Mutating a nanobody against a head-to-tail stopper

The target is the head-to-tail stopper from unclassified Dolichocephalovirinae.

Target sequence: MRAILRRAIRQAFLALGDIPVKATYKVKTSDSVYDPETGTSSTPSQLIDLPLVAFTRFTVKEMDRDPKIAAKDVKVLFPMEDLGREPSEDDTVIDNKGREWEIVRVLGEPSEQLGMLQCRLS

Starting nanobody, numbered sequentially along the chain: QVQLVESGGGLVQAGGSLRLSCAASGFTISKTSTYWYRQAPGKEREWVAAIYKIGGGTRYADSVKGRFTISRDNAKNTVYLQMNSLKPEDTAVYYCNVDAKNPYGYKGSYWGQGTQVTVSA

Predicted structure:
């Protein structure tokens, strides 16, 4: 069942032609890494390439039903299999123009094969 | 510890005005979005207004557009709801709500205790 759904989702994205774009998912870890040689700490991050990402607007109906959606928020859609982990509200998405989007909410359930995020420009 | 305290409710005649306050502690209110909800007796809680973190603007329910104004004072860590041209239909307990991270980094949904607004004919 999941393999059939994954294939169908990827086929749907490919059928959108040039609407999906490449984007980068930036994972933010909560752990600081202390470097004893420099005496400094940093929070490492990991970058995951997402080859098929749709950036869409929320509909007026969706915004009317959900006051937590701001007018300039975008819905970010991608095949979940391309991420390889559960998305987190601590992470960000970098679009194909280099703009960094905060993940405001992860929409839908993690077991779904379609990644869906509510994002807002930093 | 994340806390929200509403104040400013009371009894007012129709056409009057009230300003509600939502004072926040344990987090910086400007780094999150704040929502006002209300609940009239025998009715479901309904959304009234939103102010989004800095840069996000505001939104209002159709029933209060043009009469209510949500604002934020970052120095006082407080969100306000200015309610003008009040109608008896505005009678409800008003609640503020935020989604915020506690000092340990865990995100939660936080509600105040509510403040009663009563608008007499």

All structures and binding outcomes here are computed predictions, and none has been checked by experiment.

Problem: The starting nanobody is the current lead. It cannot be placed reliably on the target, so its contacts are unknown. Before its CDR2 mutation A50→V goes on the order sheet, does it hurt predicted binding?

Solution: Yes, predicted binding suffers. Placement is still uncertain, so no contact explains the cost of the larger side chain.

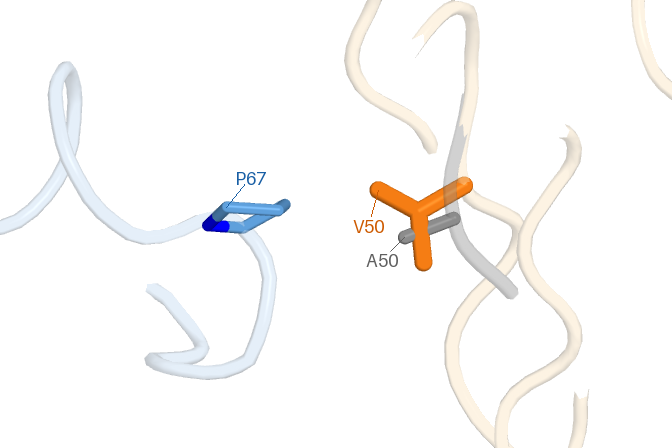
A50→V near target P67, with the old side chain gray, the new one orange and the target's residues blue. Each close-up shows one of several predicted models, with close polar atoms joined by dashes; the discussion ignores those that don't recur across predictions.

Problem: What is the predicted binding outcome of K107→H, in CDR3 of the starting nanobody?

Solution: A reduction. Histidine is shorter than lysine and mostly uncharged, but without a dependable model of the complex the cause remains open.

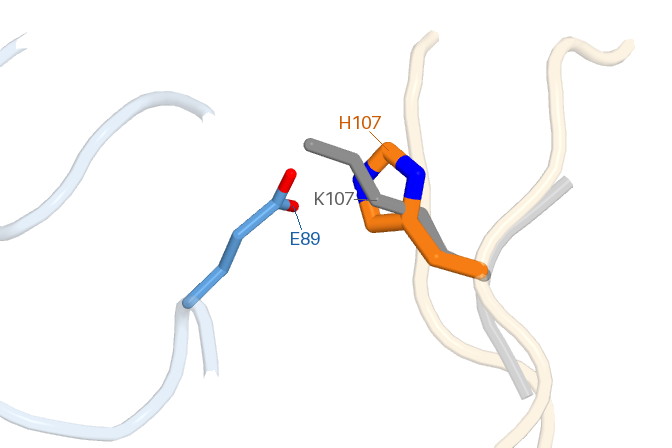
K107→H near target E89, with the old binder laid onto the new pose.

Problem: The CDR2 mutation Y52→W would impair recognition of the target. True?

Solution: True, recognition is predicted to be impaired. The design with the larger ring has no settled position from which to infer a reason.

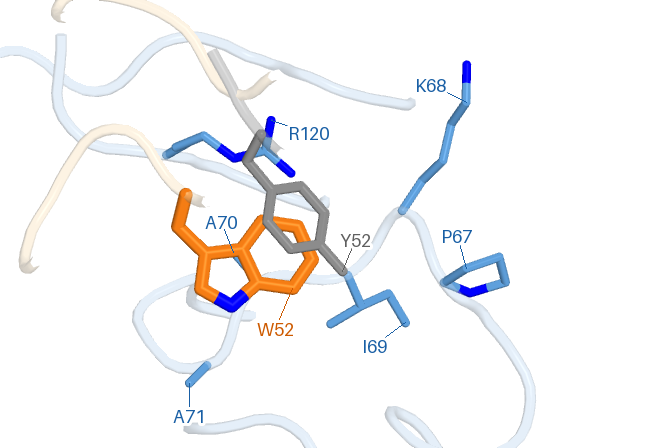
Y52→W beside target residues P67 to A71 and R120.

Problem: Could S109→G, in CDR3, weaken the interaction with the target?

Solution: Yes, it is expected to weaken it. Glycine generally loosens a backbone, but the docking is too uncertain to say whether that matters here.

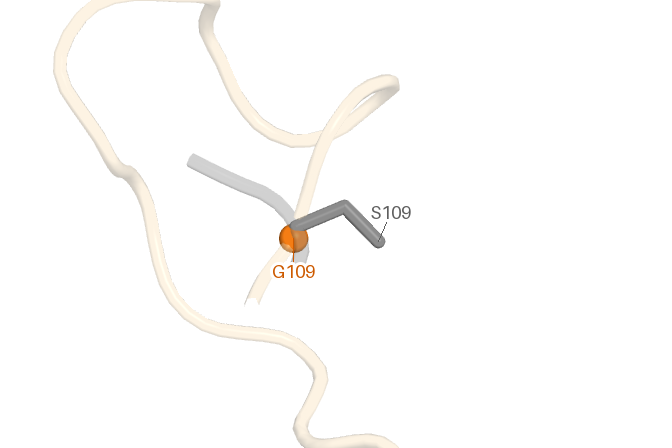
S109→G, with the old binder laid onto the new pose and no target residue close enough to draw.

Problem: Before D99→R is ordered, does this charge reversal in CDR3 hurt binding?

Solution: Yes, modelled binding suffers. Again there are no trustworthy contacts to account for it.

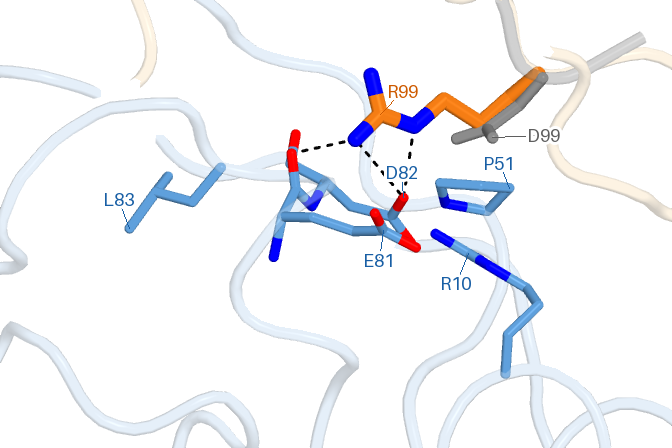
D99→R near target R10, P51, E81, D82 and L83, with the old binder laid onto the new pose.

Problem: What happens to binding with Y35→D, in CDR1?

Solution: It is predicted to fall. A small acid replaces an aromatic ring, and where the nanobody sits remains unresolved.

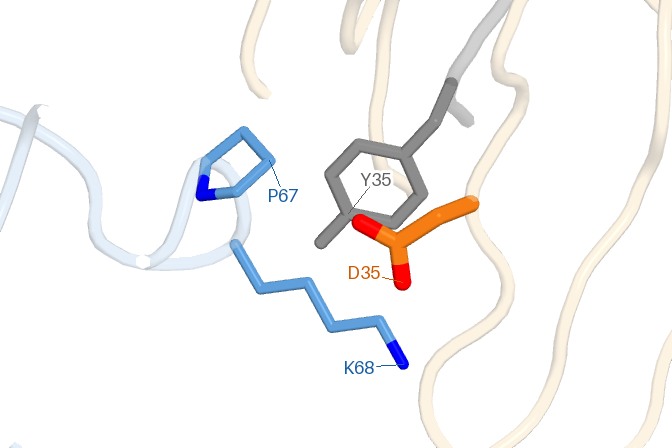
Y35→D near target P67 and K68.

Problem: Combining S33→L in CDR1 with S109→N in CDR3 would impair recognition. True?

Solution: True, computed recognition declines. There is no reliable interface to inspect, and neither mutation can be blamed alone. The starting nanobody remains the current lead.

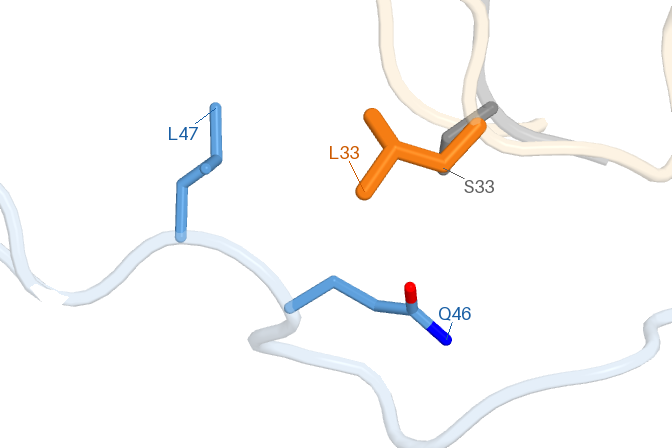
S33→L near target Q46 and L47, with the old binder laid onto the new pose.

Problem: Could K53→F, at a CDR2 lysine whose contacts are likewise unknown, weaken the interaction?

Solution: Unlikely; it is predicted to strengthen it greatly. The nanobody now takes a well-defined position, with F53 against target V104 and R120. The ring probably suits the nonpolar valine and the long arginine side chain, whose positive charge could repel a lysine. This design becomes the current lead.

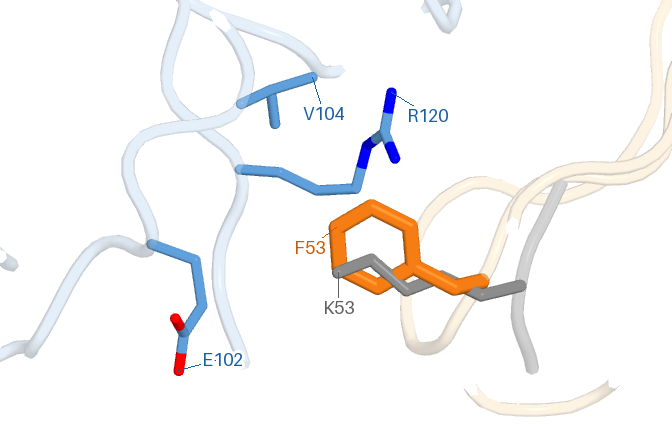
K53→F beside target E102, V104 and R120.

Problem: In the current lead, I54 in CDR2 only grazes target R120, L121 and S122, and Y106 in CDR3 makes no lasting contact. Before I54→G and Y106→I are ordered together, do they hurt binding?

Solution: No, the pair is predicted to help. G54 just brushes target L121, I106 has no steady partner, and binder G55 gains a backbone-to-backbone hydrogen bond with L121. Glycine may let the loop bend into that pairing, though this comparison cannot divide the credit. Both mutations enter the current lead.

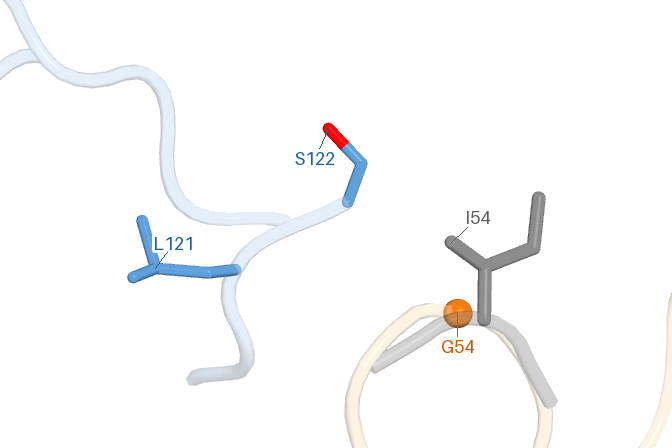
I54→G beside target L121 and S122.

Problem: Binder F53 rests against target R120, while Y104 in CDR3 has no steady contact. What is the binding outcome of F53→K with Y104→S?

Solution: A predicted reduction. K53 forms a salt bridge with target E102 and a backbone hydrogen bond to R120, and S104 has no steady contact either. The bond between binder G55 and target L121 disappears. Losing the ring plausibly unsettles the loop, although Y104→S may contribute. Neither mutation is kept.

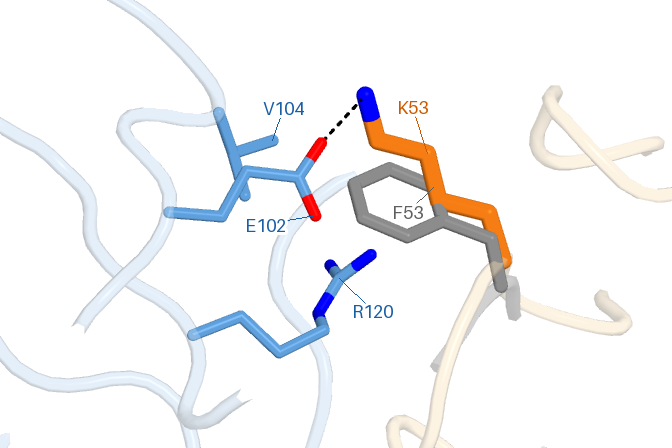
F53→K beside target E102, V104 and R120.

Problem: F53→D alone, replacing the ring that lies on target R120 with an acid, would impair recognition. True?

Solution: True, modelled recognition is impaired. D53 makes a salt bridge with R120, but binder G55 again loses its bond to target L121. Both charges tried here find a partner without matching phenylalanine, which suggests that broad nonpolar contact is worth more at this position than an ion pair. F53 stays.

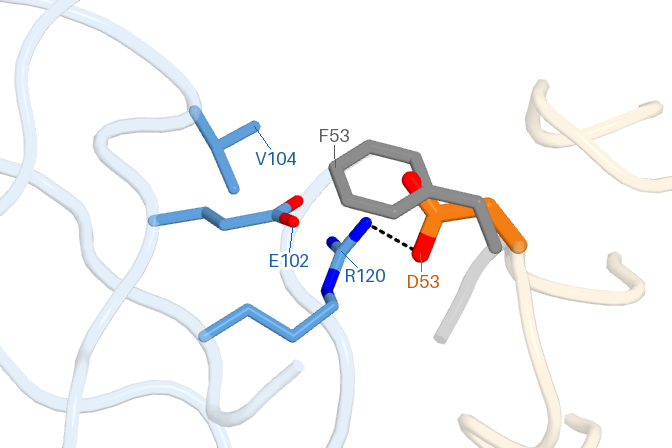
F53→D beside target E102, V104 and R120.

Problem: Binder Y52 hydrogen-bonds to the backbone of target P67 and I69 and nestles against K68, I69, A70 and R120. Could Y52→E weaken the interaction?

Solution: Yes, the predicted weakening is large. The nanobody shifts, and E52 lies against target A70 and A71, bonding to the A71 backbone. Binder R59 gives up its packing against target M63 and gains packing and a hydrogen bond at P67. Binder N97 bonds to target K68, while G55 loses its bond to target L121. Tyrosine seems to anchor this site with both ring and hydroxyl, which also fits the earlier setback with tryptophan. Y52 stays.

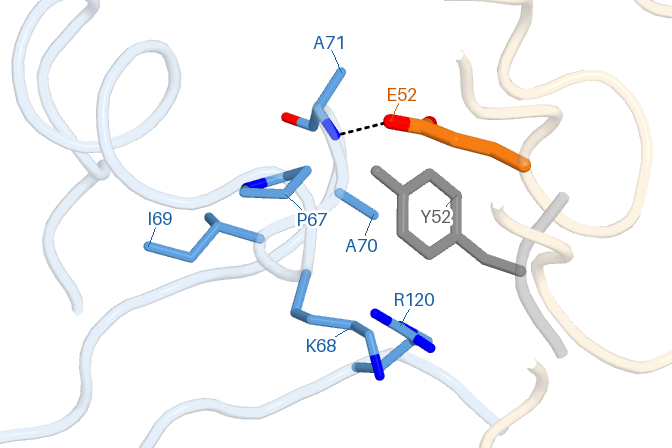
Y52→E beside target residues P67 to A71 and R120.

Problem: G55 in CDR2 pairs its backbone with that of target L121. Before G55→N goes on the order sheet, does it hurt binding?

Solution: No, it helps in the prediction. N55 keeps the backbone hydrogen bond and also leans against L121. The added side chain probably supplies contact surface that glycine lacks, without disturbing the pairing. This design becomes the current lead.

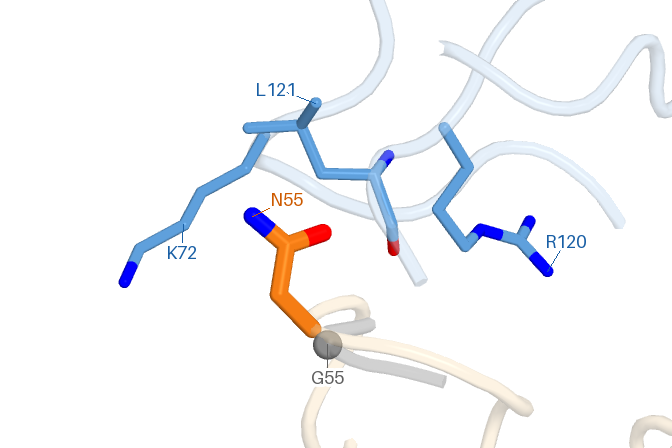
G55→N beside target K72, R120 and L121.

Problem: Binder G54 now lightly touches target L121 and S122. What is the binding outcome of restoring the original residue with G54→I?

Solution: A large predicted reduction, and the nanobody can no longer be placed reliably. This single mutation shows that glycine matters in the current lead, perhaps because a branched side chain crowds or stiffens the loop. I54 allows a defined complex in the earlier design with G55 and Y106, so its cost may depend on the surrounding sequence. G54 stays.

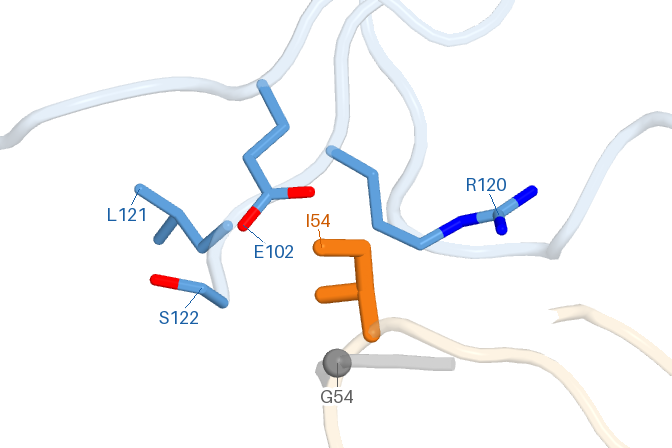
G54→I near target E102, R120, L121 and S122, with the variant laid onto the earlier design's pose.

Problem: Binder A50 grazes target P67, and binder K107 lies against target E89 in a salt bridge. A50→F with K107→L would impair recognition. True?

Solution: True, predicted recognition is severely impaired, with no dependable placement left. Leucine cannot form the salt bridge, and phenylalanine may be too bulky beside P67. Both ideas fit the earlier results for A50→V and K107→H, but the two effects cannot be separated here. Neither mutation is kept.

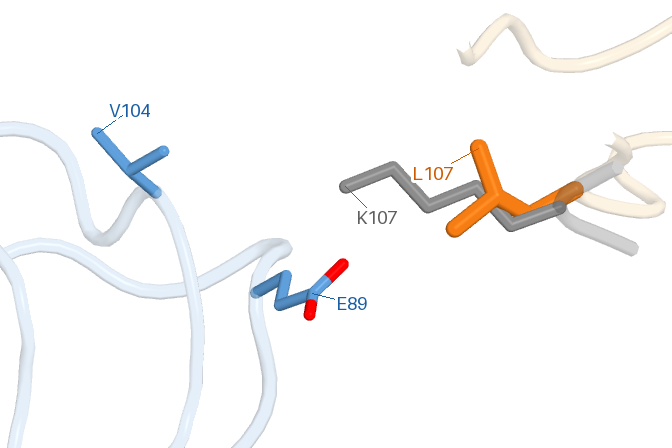
K107→L near target E89 and V104, with the variant laid onto the earlier design's pose.

Problem: Y35 in CDR1 rests against target K68. Could Y35→H weaken the interaction?

Solution: Yes, the computed interaction is weaker. H35 contacts target P67 instead, and binder D99 settles against K68. Binder K101 trades its salt bridge with target D90 for a hydrogen bond to the backbone of target I103. Tyrosine's larger ring may cover the lysine's carbon chain better than histidine or aspartate can. Y35 stays.

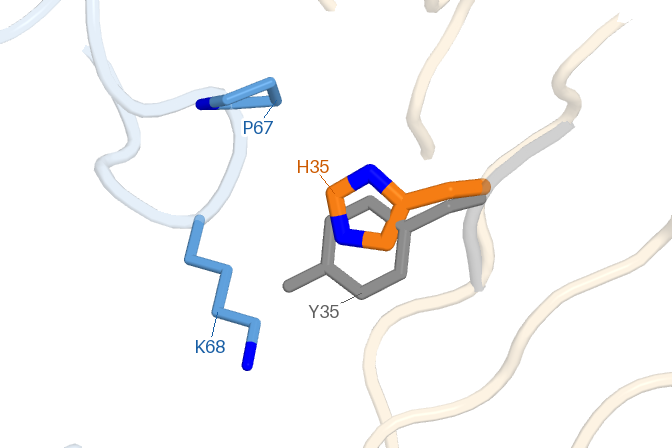
Y35→H beside target P67 and K68.

Problem: R59 in CDR2 hydrogen-bonds to the backbone of target M63, D66 and I69 and lies along M63. Before R59→F is ordered, does it hurt binding?

Solution: Yes, predicted binding suffers badly, and the nanobody's position becomes uncertain. Arginine can donate hydrogen bonds to several backbone carbonyls where this target helix gives way to a loop. A phenyl ring cannot, which probably explains the loss. R59 stays.

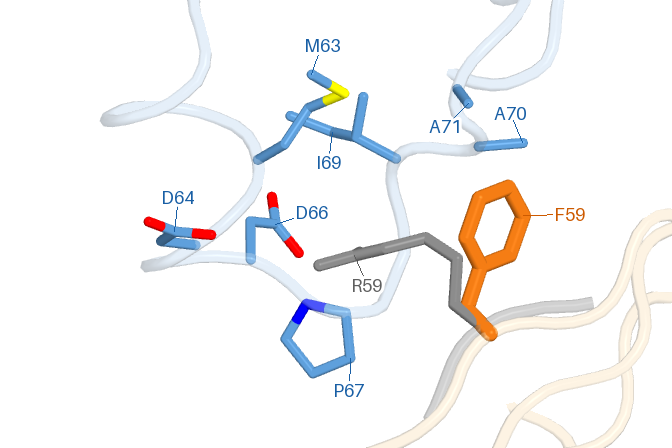
R59→F near target M63, D66, P67 and I69, with the variant laid onto the earlier design's pose.

The best design overall carries K53→F, I54→G, G55→N and Y106→I. It has a confidently modelled interface and is predicted to bind far better than the starting nanobody.

Final sequence: QVQLVESGGGLVQAGGSLRLSCAASGFTISKTSTYWYRQAPGKEREWVAAIYFGNGGTRYADSVKGRFTISRDNAKNTVYLQMNSLKPEDTAVYYCNVDAKNPYGIKGSYWGQGTQVTVSA

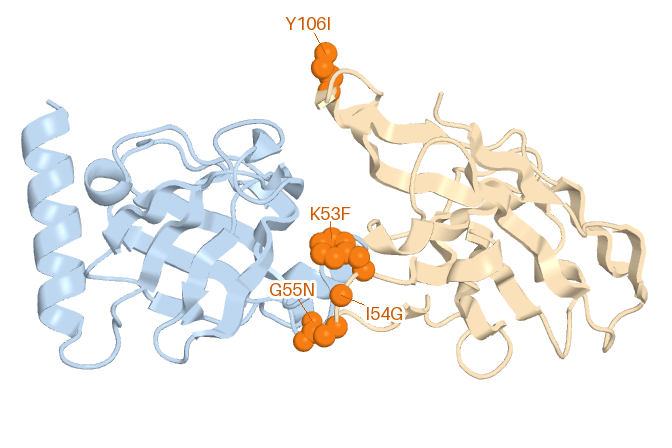
The whole final complex, with the target pale blue, the binder pale orange and the side chains that differ from the start as orange spheres.

The predictions favor a binder whose CDR2 spans the target's M63 to A70 stretch and its surface around V104, R120 and L121. Binder position 52 suits tyrosine, which bonds to the target's P67 backbone and fits against K68 to A70 and R120. Position 53 suits phenylalanine, covering target E102, V104 and R120. Glycine is favored at 54, asparagine at 55 for backbone pairing and contact with target L121, and arginine at 59 for bonding to the target's backbone. The contribution of binder I106 is never isolated.

Around that core, the modelled binder sets W47 against target P67 and Y35 against target K68, and S33 hydrogen-bonds to target R120. In CDR3, D99, K101 and K107 form salt bridges with target K68, D90 and E89, respectively, so these charges appear worth keeping.

The predictions argue against charge at binder position 53, even when it forms a salt bridge, and against added bulk at 54 and probably 50. They also disfavor smaller polar residues at 35, and replacements at 52 or 59 that give up those residues' hold on the target's backbone.